The target was a DUF2922 domain-containing protein from Bacillaceae.

Target sequence: MKTLELHFVTSAGKTARLTVEQPQEPVNPEEVKEAMQSIIDAGVFIDSEGNTYEEIKAARLVERTVTEYSLN

Starting nanobody, numbered sequentially along the chain: DVQLVESGGGLVQAGGSLRLSCAASGFTSSSIAEYWGRQAPGKGREWVSFIFVPAGYIAYASSVKGRFTISRDNAKNTLYLQMNNLKPEDTALYYCAKYTRSEDEPGAWSWGQGTQVTVSS

The predicted pose of the binder on its target:
């Protein structure tokens, strides 16, 4: 399962992250940028401390692999 | 802009389900991004879910992930929020927003007035 992480800089200068599960591939960077800009322009995305999302920082496509070991 | 109308709110017992709708009336334009947000009395504004329509990117706030599902009907330009396993903490005014762009206008947000969801314990 892959996730697309959208990283923003908040009004407090910290990083906030939104996660898109199972993004449609191939991922188009221009579409990602437009989505992130729309989030900034909306002004309704805030972190737990009330800081708004103000700048695009990064976008990452992340794939997690889990190997489970039996410990019986 | 009064062209977005939310519906589907109401009073529900904890553990119950509701489906919210956000209908755009009249003018049809390309929707790029769509949101559900909520605000409880005496609390800060909280985003709930987002969809970026061209690429189908969907995100949820951690407080609702696994319980709420955003979707849309492209033919009707209608946004939905399916809310399952509702908790008293979900009590809030739920509002939708749509970010649209046309060939003649830069992108702009339109906001609904909201629909009340109340979850009793």
């Amino acid at each position: 399962m892959k996730t697309l992480e959208l990283h923003f800089v908040t009004s407090a200068g910290k990083t906030a992250r939104l996660t898109v599960e199972q993004p449609q591939e191939p991922v188009n960077p221009e579409e990602v940028k437009e989505a992130m800009q729309s989030i900034i322009d909306a002004g309704v995305f805030i972190d737990s401390e009330g800081n708004t999302y103000e700048e695009i920082k990064a976008a990452r496509l992340v794939e997690r692999t889990v190997t489970e070991y039996s410990l019986n | 802009d009064v062209q977005l109308v939310e519906s589907g709110g109401g009073l529900v017992q904890a553990g119950g389900s509701l489906r919210l709708s956000c209908a755009a009336s009249g003018f049809t334009s390309s929707s790029i991004a769509e949101y559900w947000g909520r605000q409880a009395p005496g609390k800060g504004r909280e985003w709930v879910s987002f969809i970026f329509v061209p690429a189908g990117y969907i995100a949820y706030a951690s407080s609702v992930k696994g319980r709420f599902t955003i979707s849309r009907d492209n033919a009707k330009n209608t946004l939905y929020l399916q809310m399952n396993n509702l908790k008293p903490e979900d009590t809030a005014l739920y509002y939708c927003a749509k970010y649209t762009r046309s060939e003649d206008e830069p992108g702009a947000w339109s906001w609904g007035q909201g629909t009340q969801v109340t979850v009793s314990s």

All structures and effects on binding described here were computed, not measured.

## Candidate 1: F50→V

F50, in the binder's CDR2, rested against target I39 and F45. F50→V was evaluated for its effect on binding, and the prediction was neutral. Valine kept the F45 contact, while binder F52 picked up target I39 and left E31 and E34. Binder Y99 gained a hydrogen bond to target D41, and binder W111 lost target A42. Repacking may have compensated for the smaller side chain. The starting sequence remained the working design.

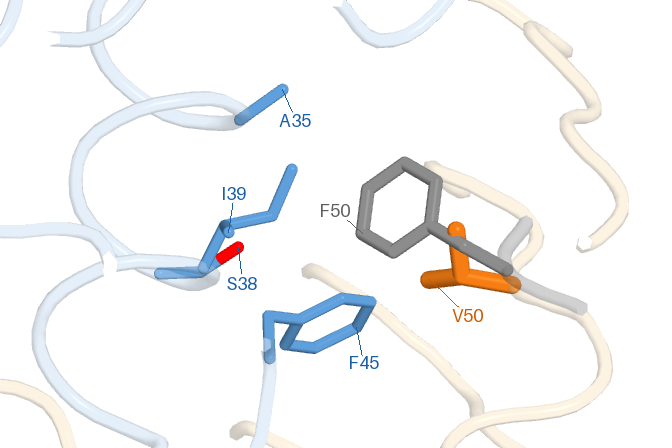
F50→V beside target A35, S38, I39 and F45, with the old side chain gray, the new one orange and target residues blue. Dashes in these pictures mark polar contacts in a single prediction; some don't hold up in repeat predictions, and the text doesn't count them.

## Candidate 2: F52→R

Binder F52, also in CDR2, lay along the target helix at E31, E34 and A35. F52→R was annotated as reducing predicted affinity and was dropped. No reliable bound arrangement emerged. Despite the nearby glutamates, this site may need a flat ring more than a positive charge.

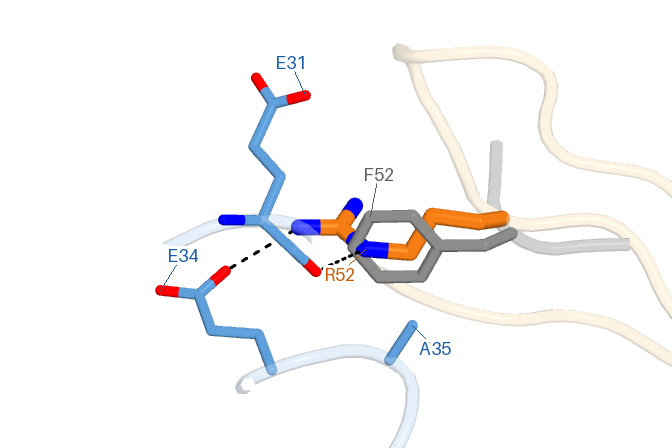
F52→R with target E31, E34 and A35.

## Candidate 3: I58→F

I58 in CDR2 only grazed target T19, V20 and E21. Relative to the working design, I58→F seemed to leave modelled complex formation unaffected. Phenylalanine made the same marginal contacts, so its extra bulk apparently found nothing to fill. Isoleucine stayed.

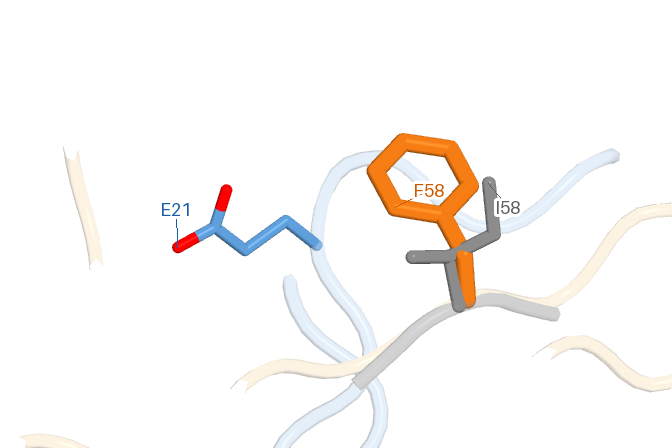
I58→F near target E21.

## Candidate 4: F50→N

This swap put an amide in place of the binder ring that touched target I39 and F45. With F50→N, the nanobody was predicted to end up binding worse. Its placement became uncertain, plausibly because a polar group suits this hydrophobic patch less well than phenylalanine or valine. F50 was retained.

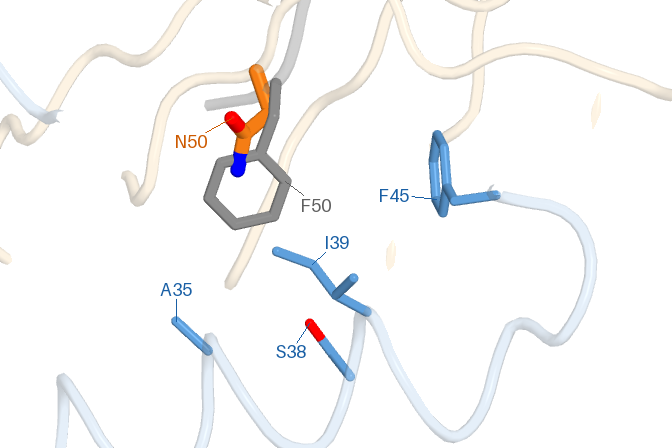
F50→N among target A35, S38, I39 and F45.

## Candidate 5: Y57→R

Y57 in CDR2 nestled against target L4, V20, P23 and V32. For Y57→R, predicted binding was lower, and the swap was discarded. Arginine's contacts could not be assigned reliably, but a charged group is probably a poor substitute for a ring among these nonpolar residues.

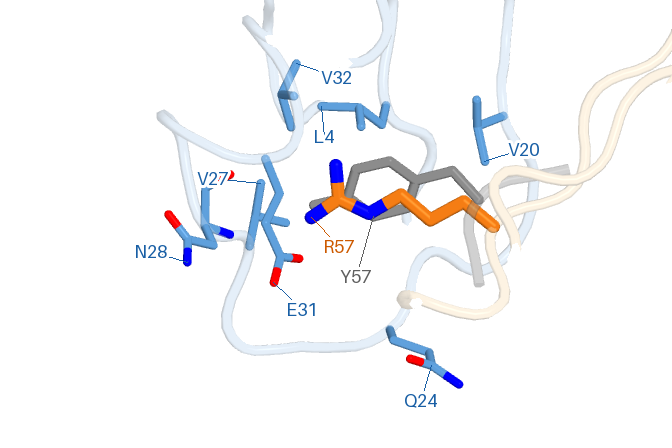
Y57→R with surrounding target residues, including L4, V20, Q24 and V32.

## Candidate 6: E103→G

E103 in CDR3 had no consistent contact with the target. When E103→G was evaluated, the computed call on binding was neutral. Glycine found no steady partner either, suggesting that this position contributes little, although binder Y35 lost contact with target F45. The working design was unchanged.

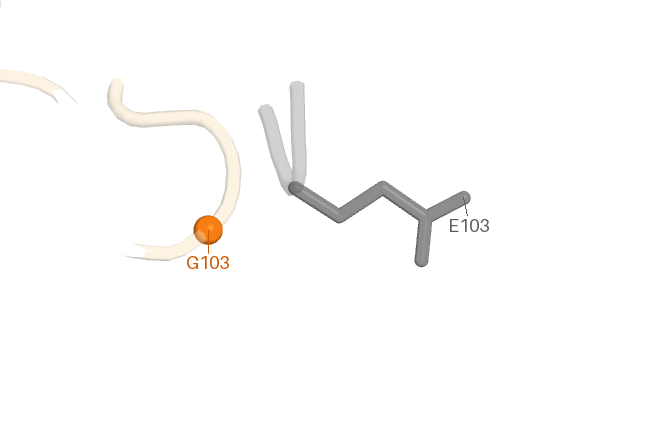
E103→G, with no target residue close enough to be drawn.

## Candidate 7: Y35→F

Y35 in CDR1 sat against target V44 and F45, and Y35→F removed its hydroxyl. The computed annotation was affinity-enhancing, and F35 entered the working design. The ring still touched V44, though not F45 in this model, so added contacts did not explain the gain. Burying a ring without a hydroxyl may simply cost less on this hydrophobic surface.

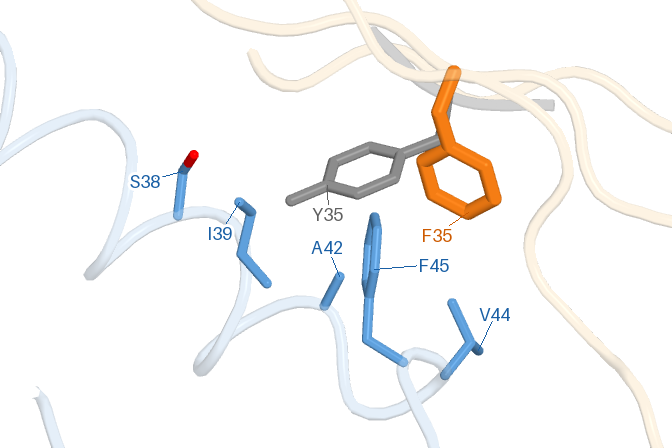
Y35→F beside target S38, I39, A42, V44 and F45.

## Candidate 8: A55→D

A55 in CDR2 lightly brushed target Q24 and E31. Compared with the working design, A55→D seemed to strongly disfavor complex formation in the prediction. There was no dependable bound model, but repulsion between aspartate and target E31 is a plausible cause. The swap was not kept.

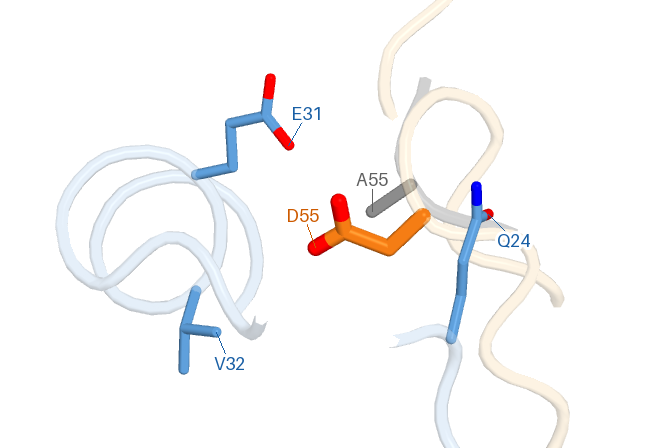
A55→D near target Q24, E31 and V32.

## Candidate 9: A55→R

The same binder alanine, just within reach of target Q24 and E31, next became arginine. With A55→R, the binder was expected to bind about as well as before. R55 formed a salt bridge with target E31. Binder Y57 gained packing and a backbone hydrogen bond at target Q24 but lost V32, and binder F52 lost target E34. Gains and losses may have cancelled, and A55 stayed.

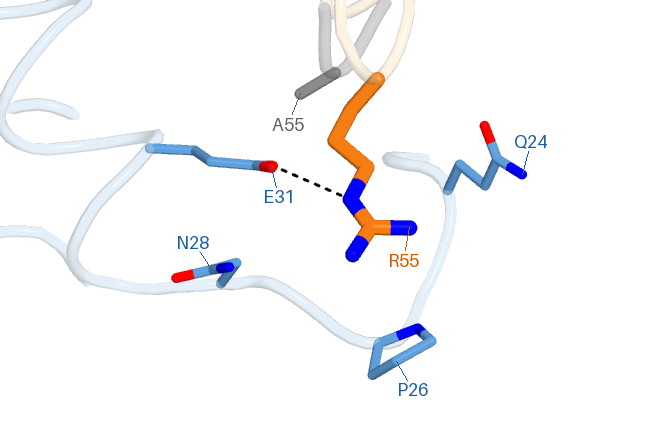
A55→R with target Q24, P26, N28 and E31.

## Candidate 10: F50→S

Here serine replaced the binder phenylalanine that covered target I39 and F45. For F50→S, computed binding was much lower, and F50 remained. The complex could not be modelled with confidence. Serine is both small and polar, so it probably gave up the hydrophobic contact that valine had partly preserved.

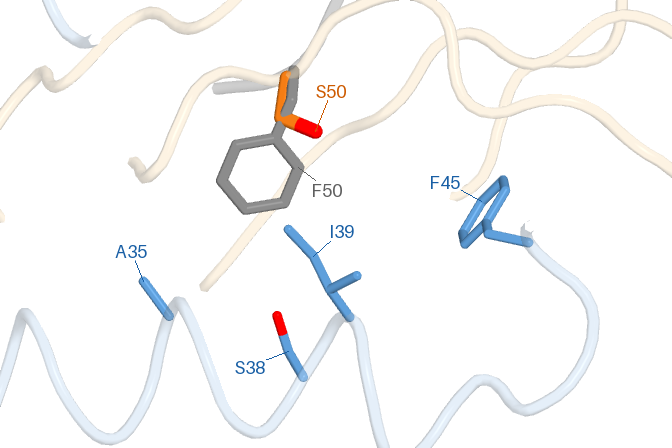
F50→S facing target A35, S38, I39 and F45.

## Candidate 11: F52→Y

F52→Y added a hydroxyl to the binder ring lying on target E31, E34 and A35. Its predicted effect on binding was judged favorable, and Y52 joined F35 in the working design. Tyrosine kept those contacts and added a hydrogen bond to target E34. The benefit likely came from gaining a polar partner without sacrificing ring packing.

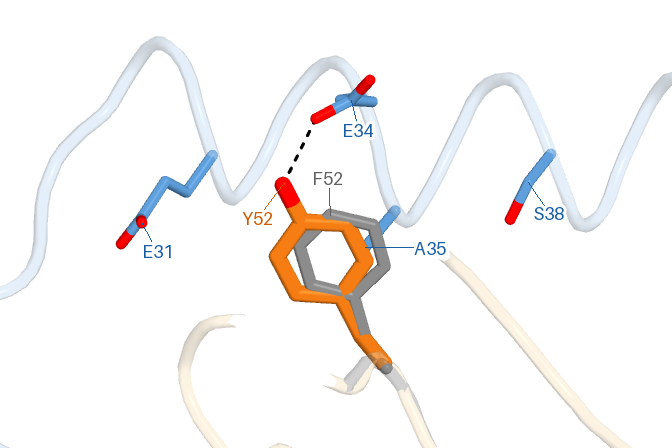
F52→Y alongside target E31, E34, A35 and S38.

## Candidate 12: A55→G

A55→G removed the binder methyl group that skimmed target Q24 and E31. The swap was annotated as sharply reducing predicted affinity and was set aside. Glycine made the same faint contacts, binder Y57 gained target E31, and binder K65 lost a hydrogen bond to target T19. These shifts hardly explain so large a drop; glycine may have loosened CDR2.

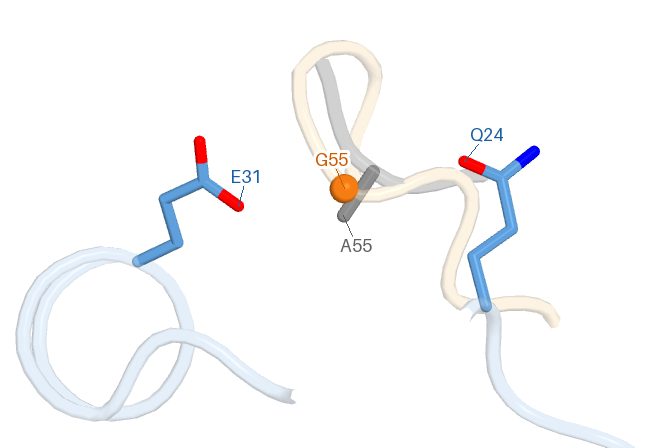
A55→G next to target Q24 and E31.

## Candidate 13: A59→Y

A59 in CDR2 made only glancing contact with target T19. Relative to the working design, A59→Y appeared to heavily disfavor modelled complex formation. Tyrosine pressed against target L18 and T19, but binder F35 lost a contact with target F45, and binder K65 lost its hydrogen bond to T19. The large ring may have pushed neighboring surfaces out of place. Alanine was kept.

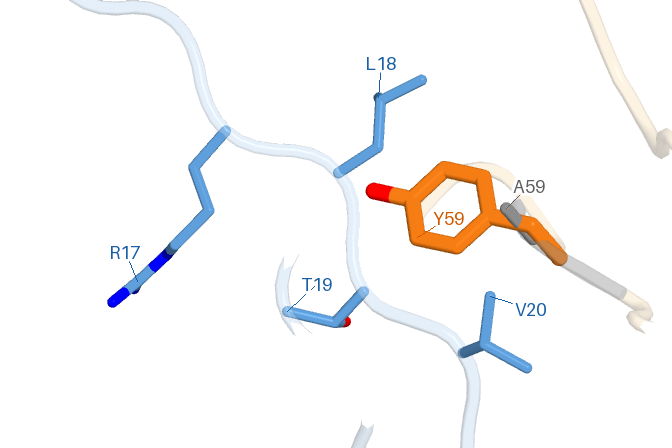
A59→Y by target R17, L18, T19 and V20.

## Candidate 14: Y52→D

Binder Y52 lay over target E31, E34 and A35, hydrogen bonding to E34. As for Y52→D, the binder ended up with far worse predicted binding, so Y52 stayed. No trustworthy pose was found. Aspartate probably both forfeited the ring packing and repelled the target glutamates.

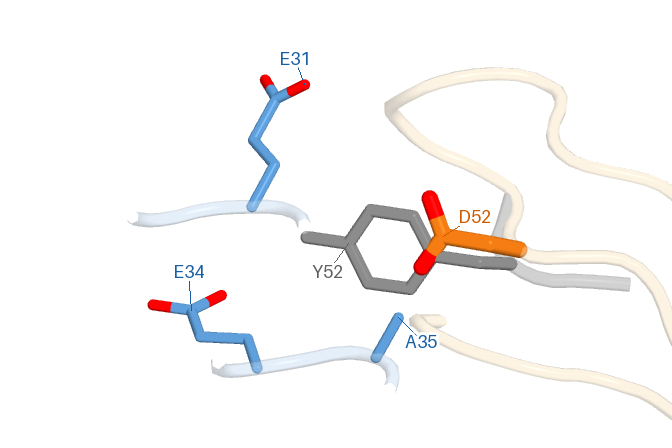
Y52→D with target E31, E34 and A35.

## Candidate 15: Y99→N

Y99 in CDR3 scarcely reached target D41. For Y99→N, predicted binding held steady. Asparagine made only slight contact with target S38, suggesting that neither side chain did much at the interface. The swap was not carried forward.

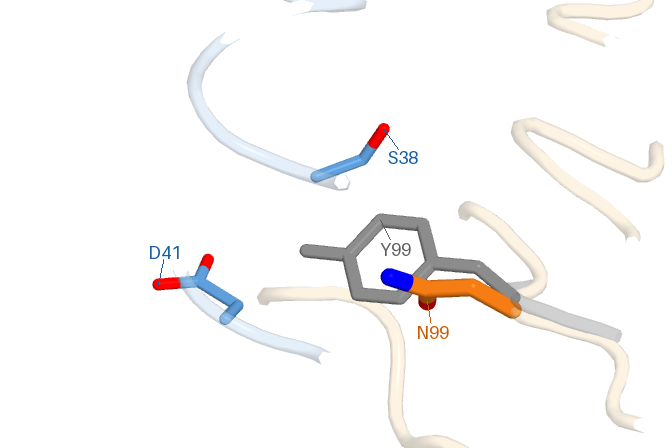
Y99→N near target S38 and D41.

## Candidate 16: A59→G

A59→G trimmed the binder alanine at the fringe of target T19. On evaluation, the computed call on binding was strongly unfavorable, and A59 remained. Glycine still grazed T19, and binder A55 gained contact with target E31, so the contacts did not account for the loss. Alanine may steady the backbone while being small enough to fit.

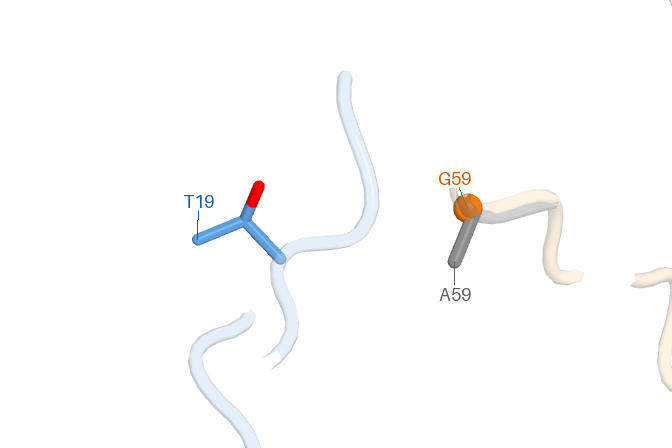
A59→G beside target T19.

## Candidate 17: A33→D

A33 in CDR1 touched target S38 only lightly. The predicted annotation for A33→D was strongly affinity-reducing, and the swap was rejected. Aspartate hydrogen bonded to S38, but binder I32 lost its packing against target E34. That bond probably could not repay the cost of confining a negative charge beside an acidic helix.

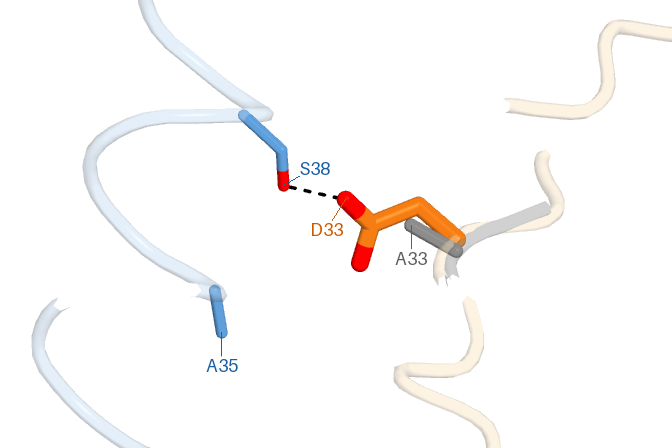
A33→D with target A35 and S38.

## Candidate 18: Y52→R

This swap replaced the binder tyrosine that contacted target E31, E34 and A35 and hydrogen bonded to E34. Against the working design, Y52→R seemed to greatly disfavor predicted complex formation. As with the earlier arginine here, the binder could not be placed reliably. Opposite charge apparently could not stand in for the aromatic ring, and Y52 was retained.

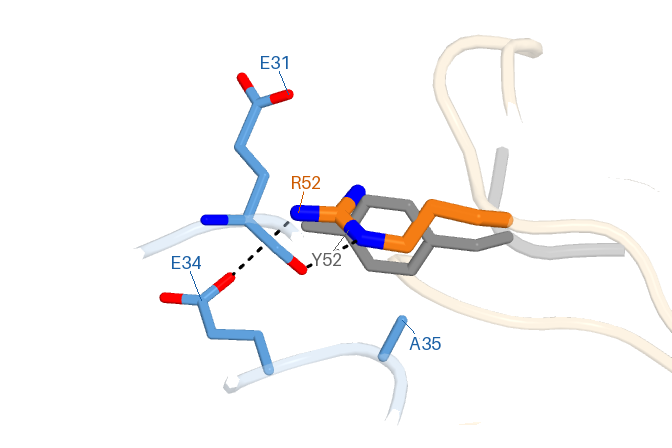
Y52→R alongside target E31, E34 and A35.

## Candidate 19: Y99→R

Binder Y99 had only marginal contact with target D41. With Y99→R, the nanobody was predicted to bind better, and R99 entered the working design. Arginine lay against target S38 and D41, hydrogen bonding to the first and forming a salt bridge with the second. Binder W47 also gained a backbone-to-backbone hydrogen bond with target V44. Arginine's reach and charge likely engaged a site that tyrosine and asparagine had hardly used.

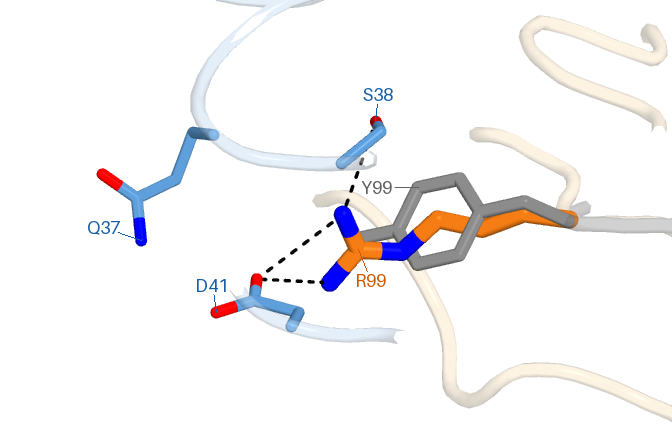
Y99→R with target Q37, S38 and D41.

## The resulting design

The best design overall carried Y35→F, F52→Y and Y99→R, and its predicted binding was far better than that of the starting nanobody. Its interface was modelled with confidence.

Final sequence: DVQLVESGGGLVQAGGSLRLSCAASGFTSSSIAEFWGRQAPGKGREWVSFIYVPAGYIAYASSVKGRFTISRDNAKNTLYLQMNNLKPEDTALYYCAKRTRSEDEPGAWSWGQGTQVTVSS

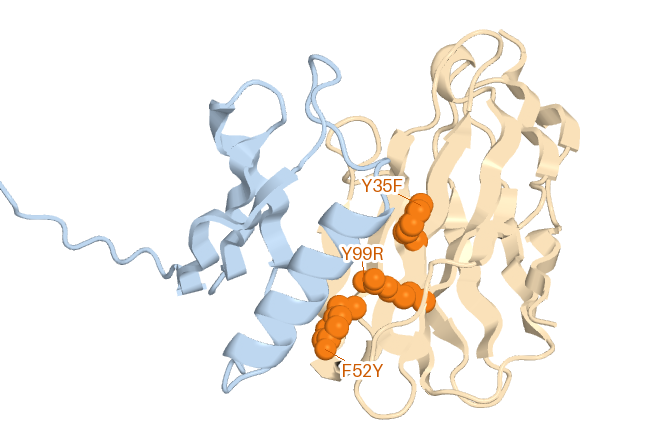
The whole final complex, with the target pale blue, the binder pale orange and the side chains that differ from the start as orange spheres.

## What this target wants from a binder

The predictions favored hydrophobic cover for the target patch around I39, A42, V44 and F45, supplied by binder F35, W47, F50, W109 and W111. Phenylalanine was preferred to tyrosine at binder position 35, and position 50 tolerated valine but not asparagine or serine. Binder Y57 covered another nonpolar patch, target L4, V20, P23 and V32, where arginine fared worse.

Along the target's acidic helix, the predictions favored an aromatic ring at binder position 52, best as a tyrosine bonded to target E34, and arginine at binder position 99 to reach target S38 and D41. Binder R101 and K65 formed further salt bridges with target E34 and E21, respectively, though neither was varied. Positive charge helped only in a suitable spot: arginine was neutral at binder position 55 and harmful at 52.

The predictions argued against aspartate at binder positions 33, 52 and 55, all near that helix. They also favored keeping alanine at binder position 59 over glycine or tyrosine, and avoiding glycine at 55, even though both alanines made little contact. A new contact alone did not ensure better predicted binding, particularly when existing ones were lost elsewhere.